A histidine on a helix of the 5-carboxymethyl-2-hydroxymuconate isomerase from Gammaproteobacteria lay in the middle of the site, and all three binding loops (CDRs) of the starting nanobody met around it. The structures and outcomes described here were computed, not measured, and experiments might disagree.

The target sequence: MPHCIIEYSATITESLPVEQLMHAVYKGANQSELFAAADIKVRACAYDEFYLPGAEHVFIHVNLKILSGRDLSQRKVLSDSVSNQLERLGIENAAITVEVTKIEKESYVKKITSVA

The starting nanobody: QVQLVESGGGLVQAGGSLRLACIASGRTISDYDMAWFRQAPGKEREFVAAIASSFGLTYYGESVKGRFTISRDNAKNTVYLQMNRLKPEDTAVYFCAATGLVIIPDFRESDVDFWGQGTQVTVSS

Folding the sequences together gives this model.
Amino acid sequence: MPHCIIEYSATITESLPVEQLMHAVYKGANQSELFAAADIKVRACAYDEFYLPGAEHVFIHVNLKILSGRDLSQRKVLSDSVSNQLERLGIENAAITVEVTKIEKESYVKKITSVA
Amino acid sequence: QVQLVESGGGLVQAGGSLRLACIASGRTISDYDMAWFRQAPGKEREFVAAIASSFGLTYYGESVKGRFTISRDNAKNTVYLQMNRLKPEDTAVYFCAATGLVIIPDFRESDVDFWGQGTQVTVSS
Repeated sequence: MPHCIIEYSATITESLPVEQLMHAVYKGANQSELFAAADIKVRACAYDEFYLPGAEHVFIHVNLKILSGRDLSQRKVLSDSVSNQLERLGIENAAITVEVTKIEKESYVKKITSVA
Repeated sequence: QVQLVESGGGLVQAGGSLRLACIASGRTISDYDMAWFRQAPGKEREFVAAIASSFGLTYYGESVKGRFTISRDNAKNTVYLQMNRLKPEDTAVYFCAATGLVIIPDFRESDVDFWGQGTQVTVSS
């Protein structure tokens, strides 16, 4: 169970399909070895309007929401692994940021519905 | 430690078809992005096709686009390369490759973590 949430500058998809952003994040999360591959969930939201004060023209921000119980070292491995795969995409003048957010295990619910 | 073994190469007439297989052992390919490269005599290795471990992403070299199809079967730990409408210029040793890096359209041999031994494909006129 991680929920990997990608926010990004809409103009990135003029040269890079969103599936490649999602795959990079998926691969980084999987290679952290903290999760089963089948539990990794990824989604992305484009922003048409944003402000970046420096030389960067675009941004990619990832929030990795994970259940509590991992220590700081594990969370740093996770964020480093995801950021490294994103950097490989070669997007020029991009601000790439990754954070890890702890989900309170005691109030988290997962239900899977089926079609009969 | 991934071991990759290619098969399915051989001699074929121009216009014919071949299906290459790459069987992995040691680790499951579900954790790796996979690719095929080829090397003709006296030339550098060139990218042929790549397939991501997820999201349905595939990439093809320009010279094979529309003729070759890469696919994977995780249950058999195998990657395939279907080669149709073969030309003499497709003659090469074909290598299976695995990477821990995300595949990109400008995928280079320096990005590869593990190589197979190669299988010869010869296309006669």

Numbering is sequential along each chain, not by an antibody scheme. The target offered two helical stretches, one running from Glu19 through His23 and Lys27 to Gln31, the other bearing Gln85, Arg88 and Leu89. CDR1 and CDR2 lay along the first, while CDR3 bridged both. Each round mutated the best design so far, the incumbent.

Round 1 changed Val102 to Asn in CDR3, and the binder was predicted to be looser than the incumbent. Valine had nestled among the target's His23, Ala24, Arg88 and Leu89. Asparagine kept the backbone hydrogen bonds to Gln85 and Arg88 and added a bond to Arg88, but left His23 and Leu89. A polar amide probably suited this partly nonpolar recess poorly.

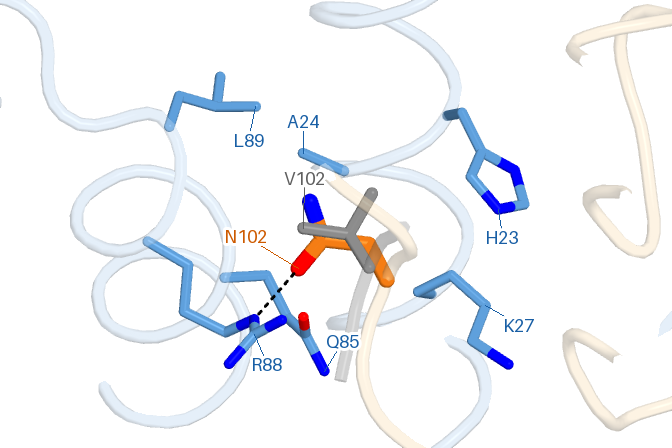
Binder Val102 to Asn among the target's His23, Ala24, Arg88 and Leu89, with the old side chain gray, the new one orange and target residues blue. Throughout, dashed lines are the polar contacts of just the one model drawn; the discussion ignores those that don't recur across predictions.

In round 2, Asp33 to Glu in CDR1 was computed to disfavor complex formation. Both acids hydrogen-bonded to the target's His23 and formed a salt bridge with Lys27, so the contacts did not explain the loss. The longer chain may have paid more to hold the same position.

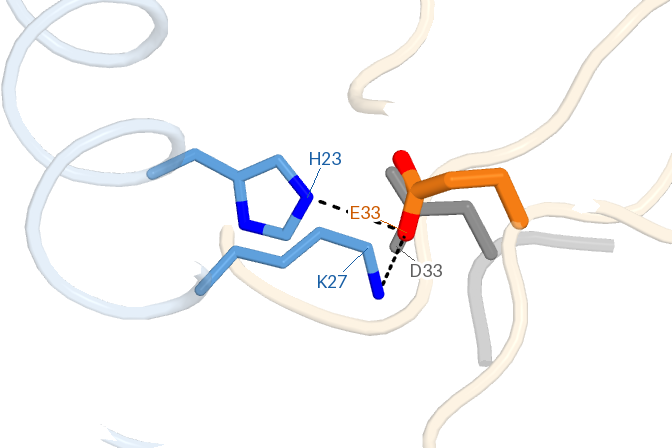
Binder Asp33 to Glu beside the target's His23 and Lys27.

Under Ser54 to Asp, the CDR2 mutation of round 3, predicted affinity went down. Aspartate still rested against the target's Tyr26 but lost serine's hydrogen bond to His23. A carboxylate is costly to strip of water, and here it apparently found no partner in return.

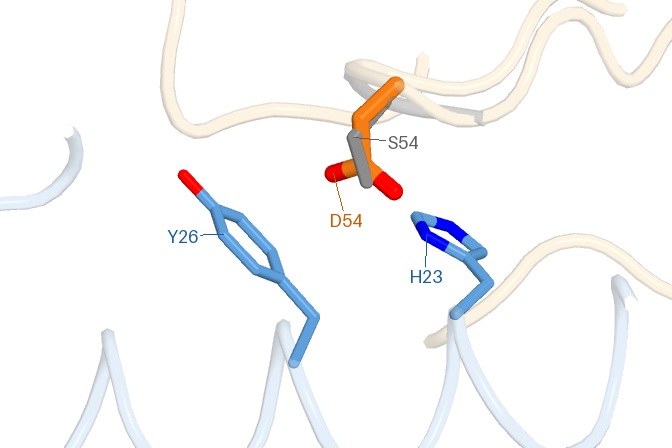
Binder Ser54 to Asp near the target's His23 and Tyr26.

Round 4 paired Ala52 to Glu with Ile104 to Asp, and the model suggested far lower affinity than before. Ala52 in CDR2 had sat against the target's His23, and Ile104 in CDR3 against Arg88 and Leu89. The variant could not be placed reliably. Either new charge might have spoiled a nonpolar contact.

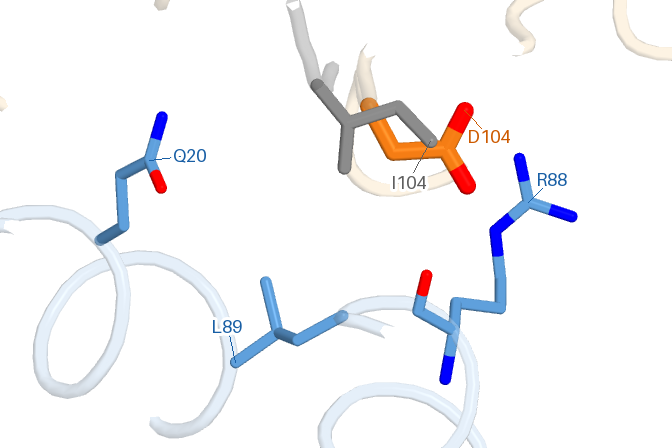
Binder Ile104 to Asp near the target's Gln20, Arg88 and Leu89.

Round 5, Asp31 to Ile in CDR1, left predicted affinity about as it was. A hydrogen bond to the target's Asn30 gave way to a backbone bond to Gln31. Nearby, binder Ser30 made a backbone bond to Asn30, and binder Arg27 paired with the target's Glu33. This edge seemed able to trade one polar contact for another, and Asp31 stayed.

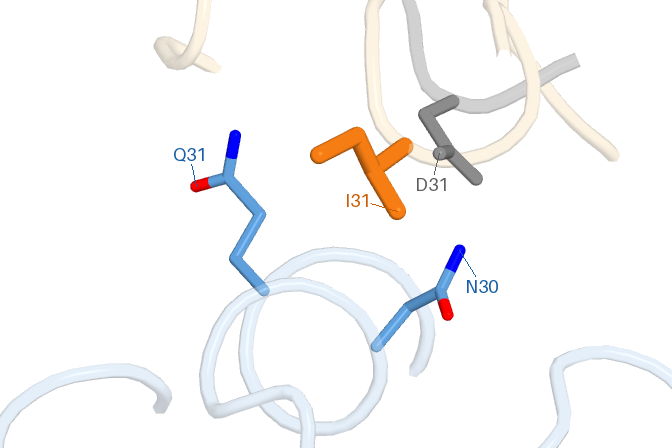
Binder Asp31 to Ile beside the target's Asn30 and Gln31.

Round 6 tried Ser54 to Thr. Relative to the incumbent, predicted affinity was raised, and the mutation was carried forward. Threonine preserved both the hydrogen bond to the target's His23 and the contact with Tyr26, while the binder's neighboring Phe55 shifted from Tyr26 toward Glu19. The added methyl may have steadied the hydroxyl that serine also offered and aspartate lacked.

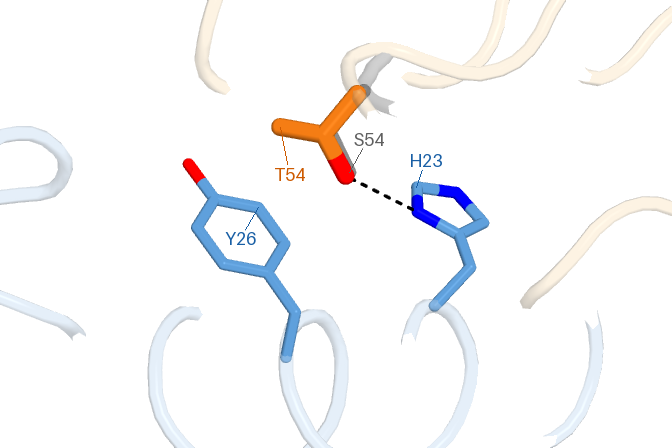
Binder Ser54 to Thr near the target's His23 and Tyr26.

With Asp33 to Gln and Phe55 to Asn in round 7, the binder was expected to be much looser. No dependable binding arrangement emerged. The pair removed both the charge facing the target's Lys27 and the aromatic ring covering Glu19, Met22 and His23, and either loss could have been responsible.

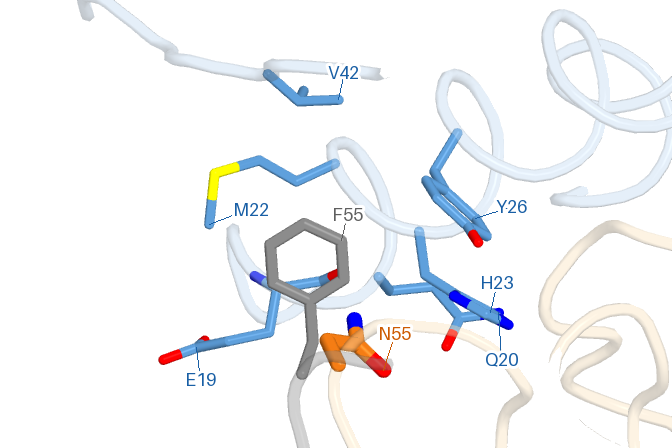
Binder Phe55 to Asn near the target's Glu19, Met22, His23 and Tyr26.

In round 8, Asp33 to Trp together with Leu101 to Tyr was predicted to disfavor complex formation strongly. The model again failed to settle on a placement. Tryptophan could not replace the salt bridge to the target's Lys27 and may have crowded His23, while tyrosine enlarged a CDR3 side chain lying against Arg88. Their effects could not be separated.

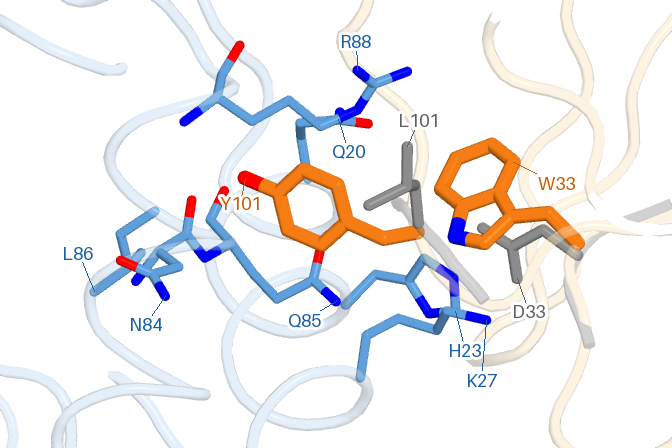
Binder Asp33 to Trp and Leu101 to Tyr, with the target's His23, Lys27, Gln85 and Arg88.

Under Leu57 to Ala and Tyr59 to Asp, both in CDR2 in round 9, computed affinity fell steeply. Leucine had covered the target's Glu19, Gln20 and His23, and tyrosine had hydrogen-bonded to Gln20. The variant's position was too uncertain to interpret, but shortening both side chains plausibly uncovered this end of the helix.

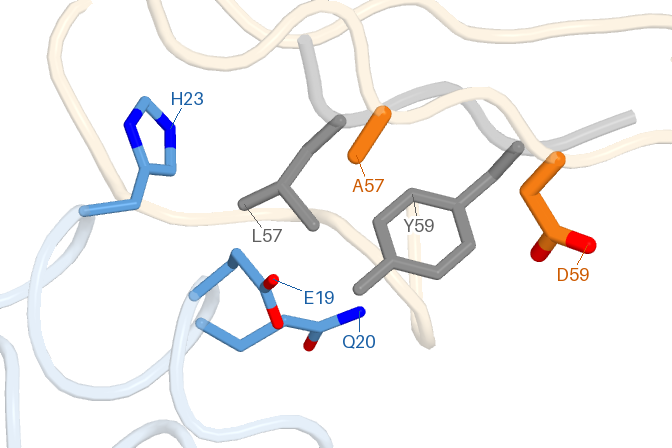
Binder Leu57 to Ala and Tyr59 to Asp near the target's Glu19, Gln20 and His23.

Round 10 combined Leu101 to Arg with Asp111 to Tyr in CDR3, and the model suggested lower affinity. The new arginine still touched the target's Arg88 but brought like charges together. Tyrosine gave up aspartate's salt bridge to Arg88 and found no lasting contact. Both mutations probably worsened the electrostatics, in unknown proportions.

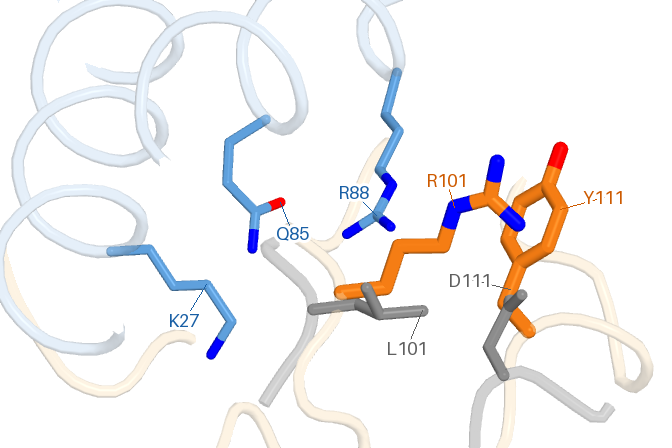
Binder Leu101 to Arg and Asp111 to Tyr, with the target's Lys27, Gln85 and Arg88.

Round 11, Val102 to Ala, left predicted affinity essentially unchanged, and valine was retained. Alanine touched the target's Lys27 instead of Ala24, Arg88 and Leu89, while its backbone still bonded to Gln85 and Arg88. Set beside the asparagine result, this suggested that the position tolerated lost bulk better than added polarity.

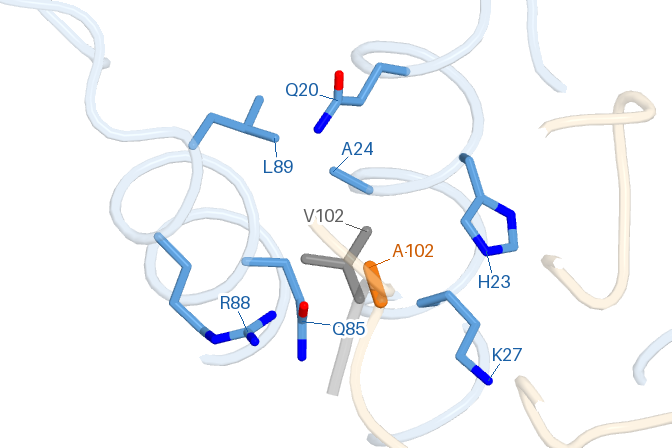
Binder Val102 to Ala among the target's Ala24, Lys27, Gln85, Arg88 and Leu89.

Round 12 tried Tyr32 to Leu in CDR1, and predicted affinity was lowered. Either side chain only grazed the target's Lys27. However, binder Asp31 lost its bonds to Asn30 and Gln31, and Asp33 no longer lay closely against Lys27. Despite some contacts gained elsewhere, the loop may have missed the support of an aromatic ring.

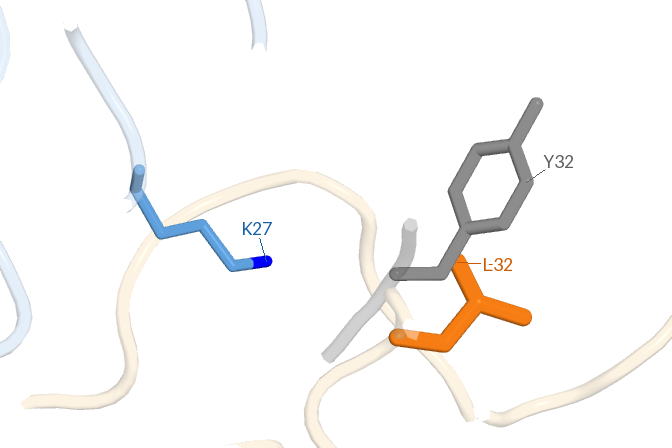
Binder Tyr32 to Leu beside the target's Lys27.

With Tyr32 to Phe and Gly100 to Thr in round 13, the binder was predicted to be tighter, and it became the incumbent. Phenylalanine kept a ring in CDR1 and still only brushed the target's Lys27. Threonine in CDR3 retained glycine's backbone bond to Gln85, added one to Lys27 and laid a side chain against Gln31. That extra contact was a plausible source of the gain, but neither mutation was tested alone.

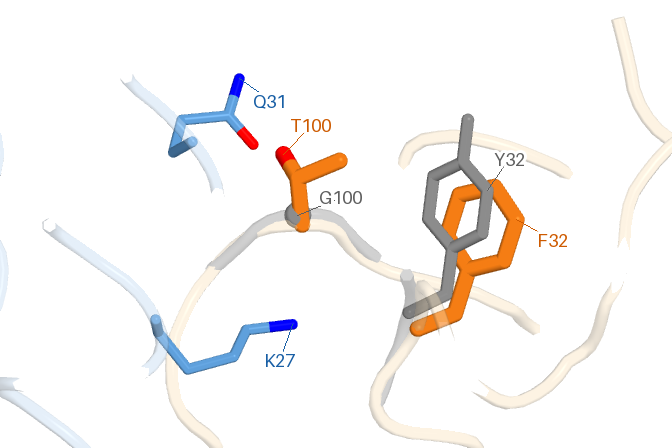
Binder Gly100 to Thr and Tyr32 to Phe, with the target's Lys27 and Gln31.

In round 14, Ser110 to Gly in CDR3 was computed to leave complex formation about the same, and it was not adopted. Neither residue made persistent contact with the target. The backbone bond from binder Thr100 to the target's Lys27 disappeared at no evident cost.

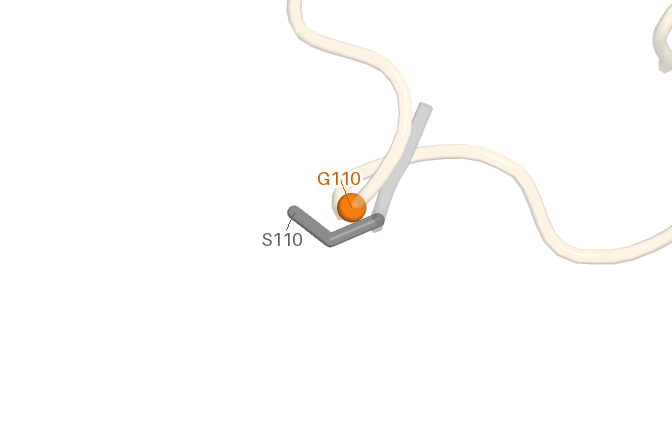
Binder Ser110 to Gly, with no target residue near enough to draw.

Under Thr54 to Ser and Ile104 to Thr in round 15, predicted affinity went down. Serine kept the contacts with the target's His23 and Tyr26 but reversed the gain of round 6. At position 104, threonine merely skimmed Gln20, Arg88 and Leu89, whereas isoleucine had pressed against the latter two. Both mutations may have contributed.

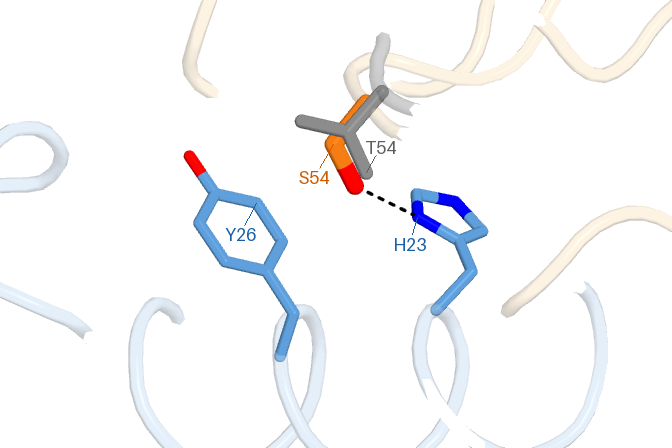
Binder Thr54 to Ser near the target's His23 and Tyr26.

Round 16 changed Leu57 to Ile, which the model suggested left affinity higher than before, and this variant became the incumbent. Isoleucine stayed against the target's Glu19 and His23 but withdrew from Gln20, and binder Thr100 lost its bond to Lys27. The contacts did not account for the gain; branching closer to the backbone may have suited the local shape.

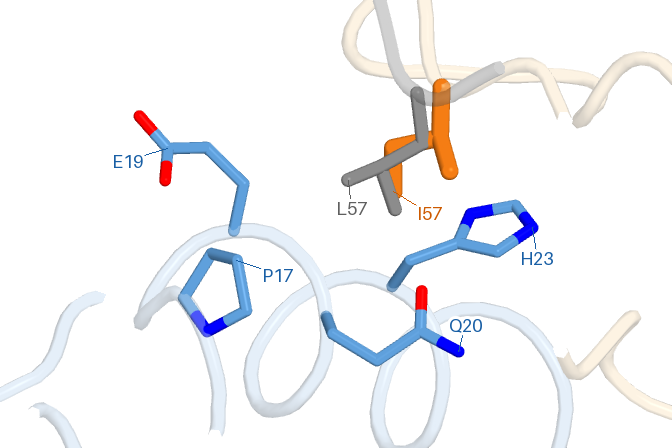
Binder Leu57 to Ile beside the target's Glu19, Gln20 and His23.

Round 17, Ile103 to Arg in CDR3, greatly weakened predicted affinity. Isoleucine had bonded to the target's Gln20 through its backbone, and the variant yielded no trustworthy complex. Arginine has the same backbone groups, so its long, charged side chain perhaps disturbed the loop or was repelled by the target's Arg88.

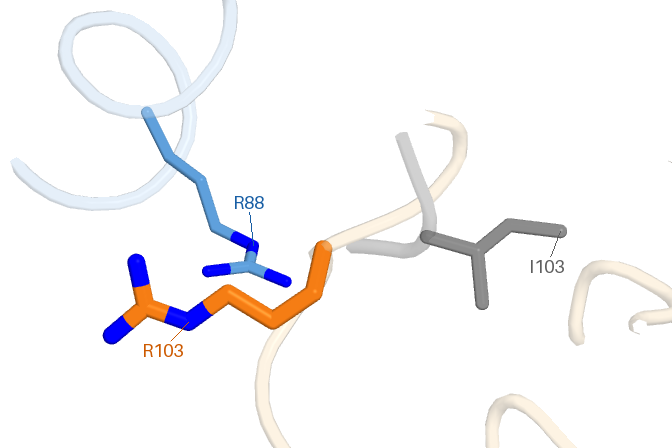
Binder Ile103 to Arg with the target's Arg88.

The best design overall came from round 16 and carried Tyr32 to Phe, Ser54 to Thr, Leu57 to Ile and Gly100 to Thr. It was predicted to bind far better than the starting nanobody, with a confidently modelled interface.

Its sequence: QVQLVESGGGLVQAGGSLRLACIASGRTISDFDMAWFRQAPGKEREFVAAIASTFGITYYGESVKGRFTISRDNAKNTVYLQMNRLKPEDTAVYFCAATTLVIIPDFRESDVDFWGQGTQVTVSS

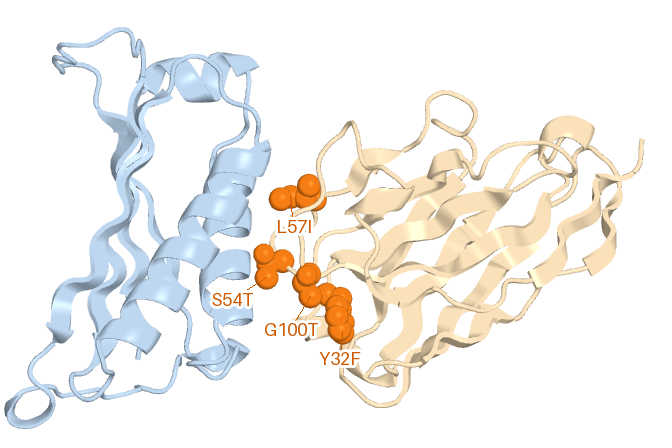
The final complex, with the target pale blue, the binder pale orange and side chains that differ from the start as orange spheres.

Around the target's His23, the predictions favored short polar partners within a nonpolar rim. Binder position 33 did best as aspartate, which also paired with Lys27, and position 54 as threonine. Ala52, Phe55 and Ile57 supplied the rim, with Tyr59 bonding to the target's Gln20. An aromatic residue was preferred at 32, and threonine at 100 was favored alongside Phe32.

Toward the target's Arg88 and Leu89, the predictions favored aliphatic side chains at binder positions 101 to 104, backbone bonds to Gln20, Gln85 and Arg88, and an acid at 111. Positions 31 and 110 tolerated the mutations tried. The models argued against glutamate at 33, aspartate at 54, leucine at 32, asparagine at 102 and especially arginine at 103. On the less specific evidence of paired mutations, they also discouraged removing the salt bridges, placing positive charge beside Arg88, or making the nonpolar contacts polar.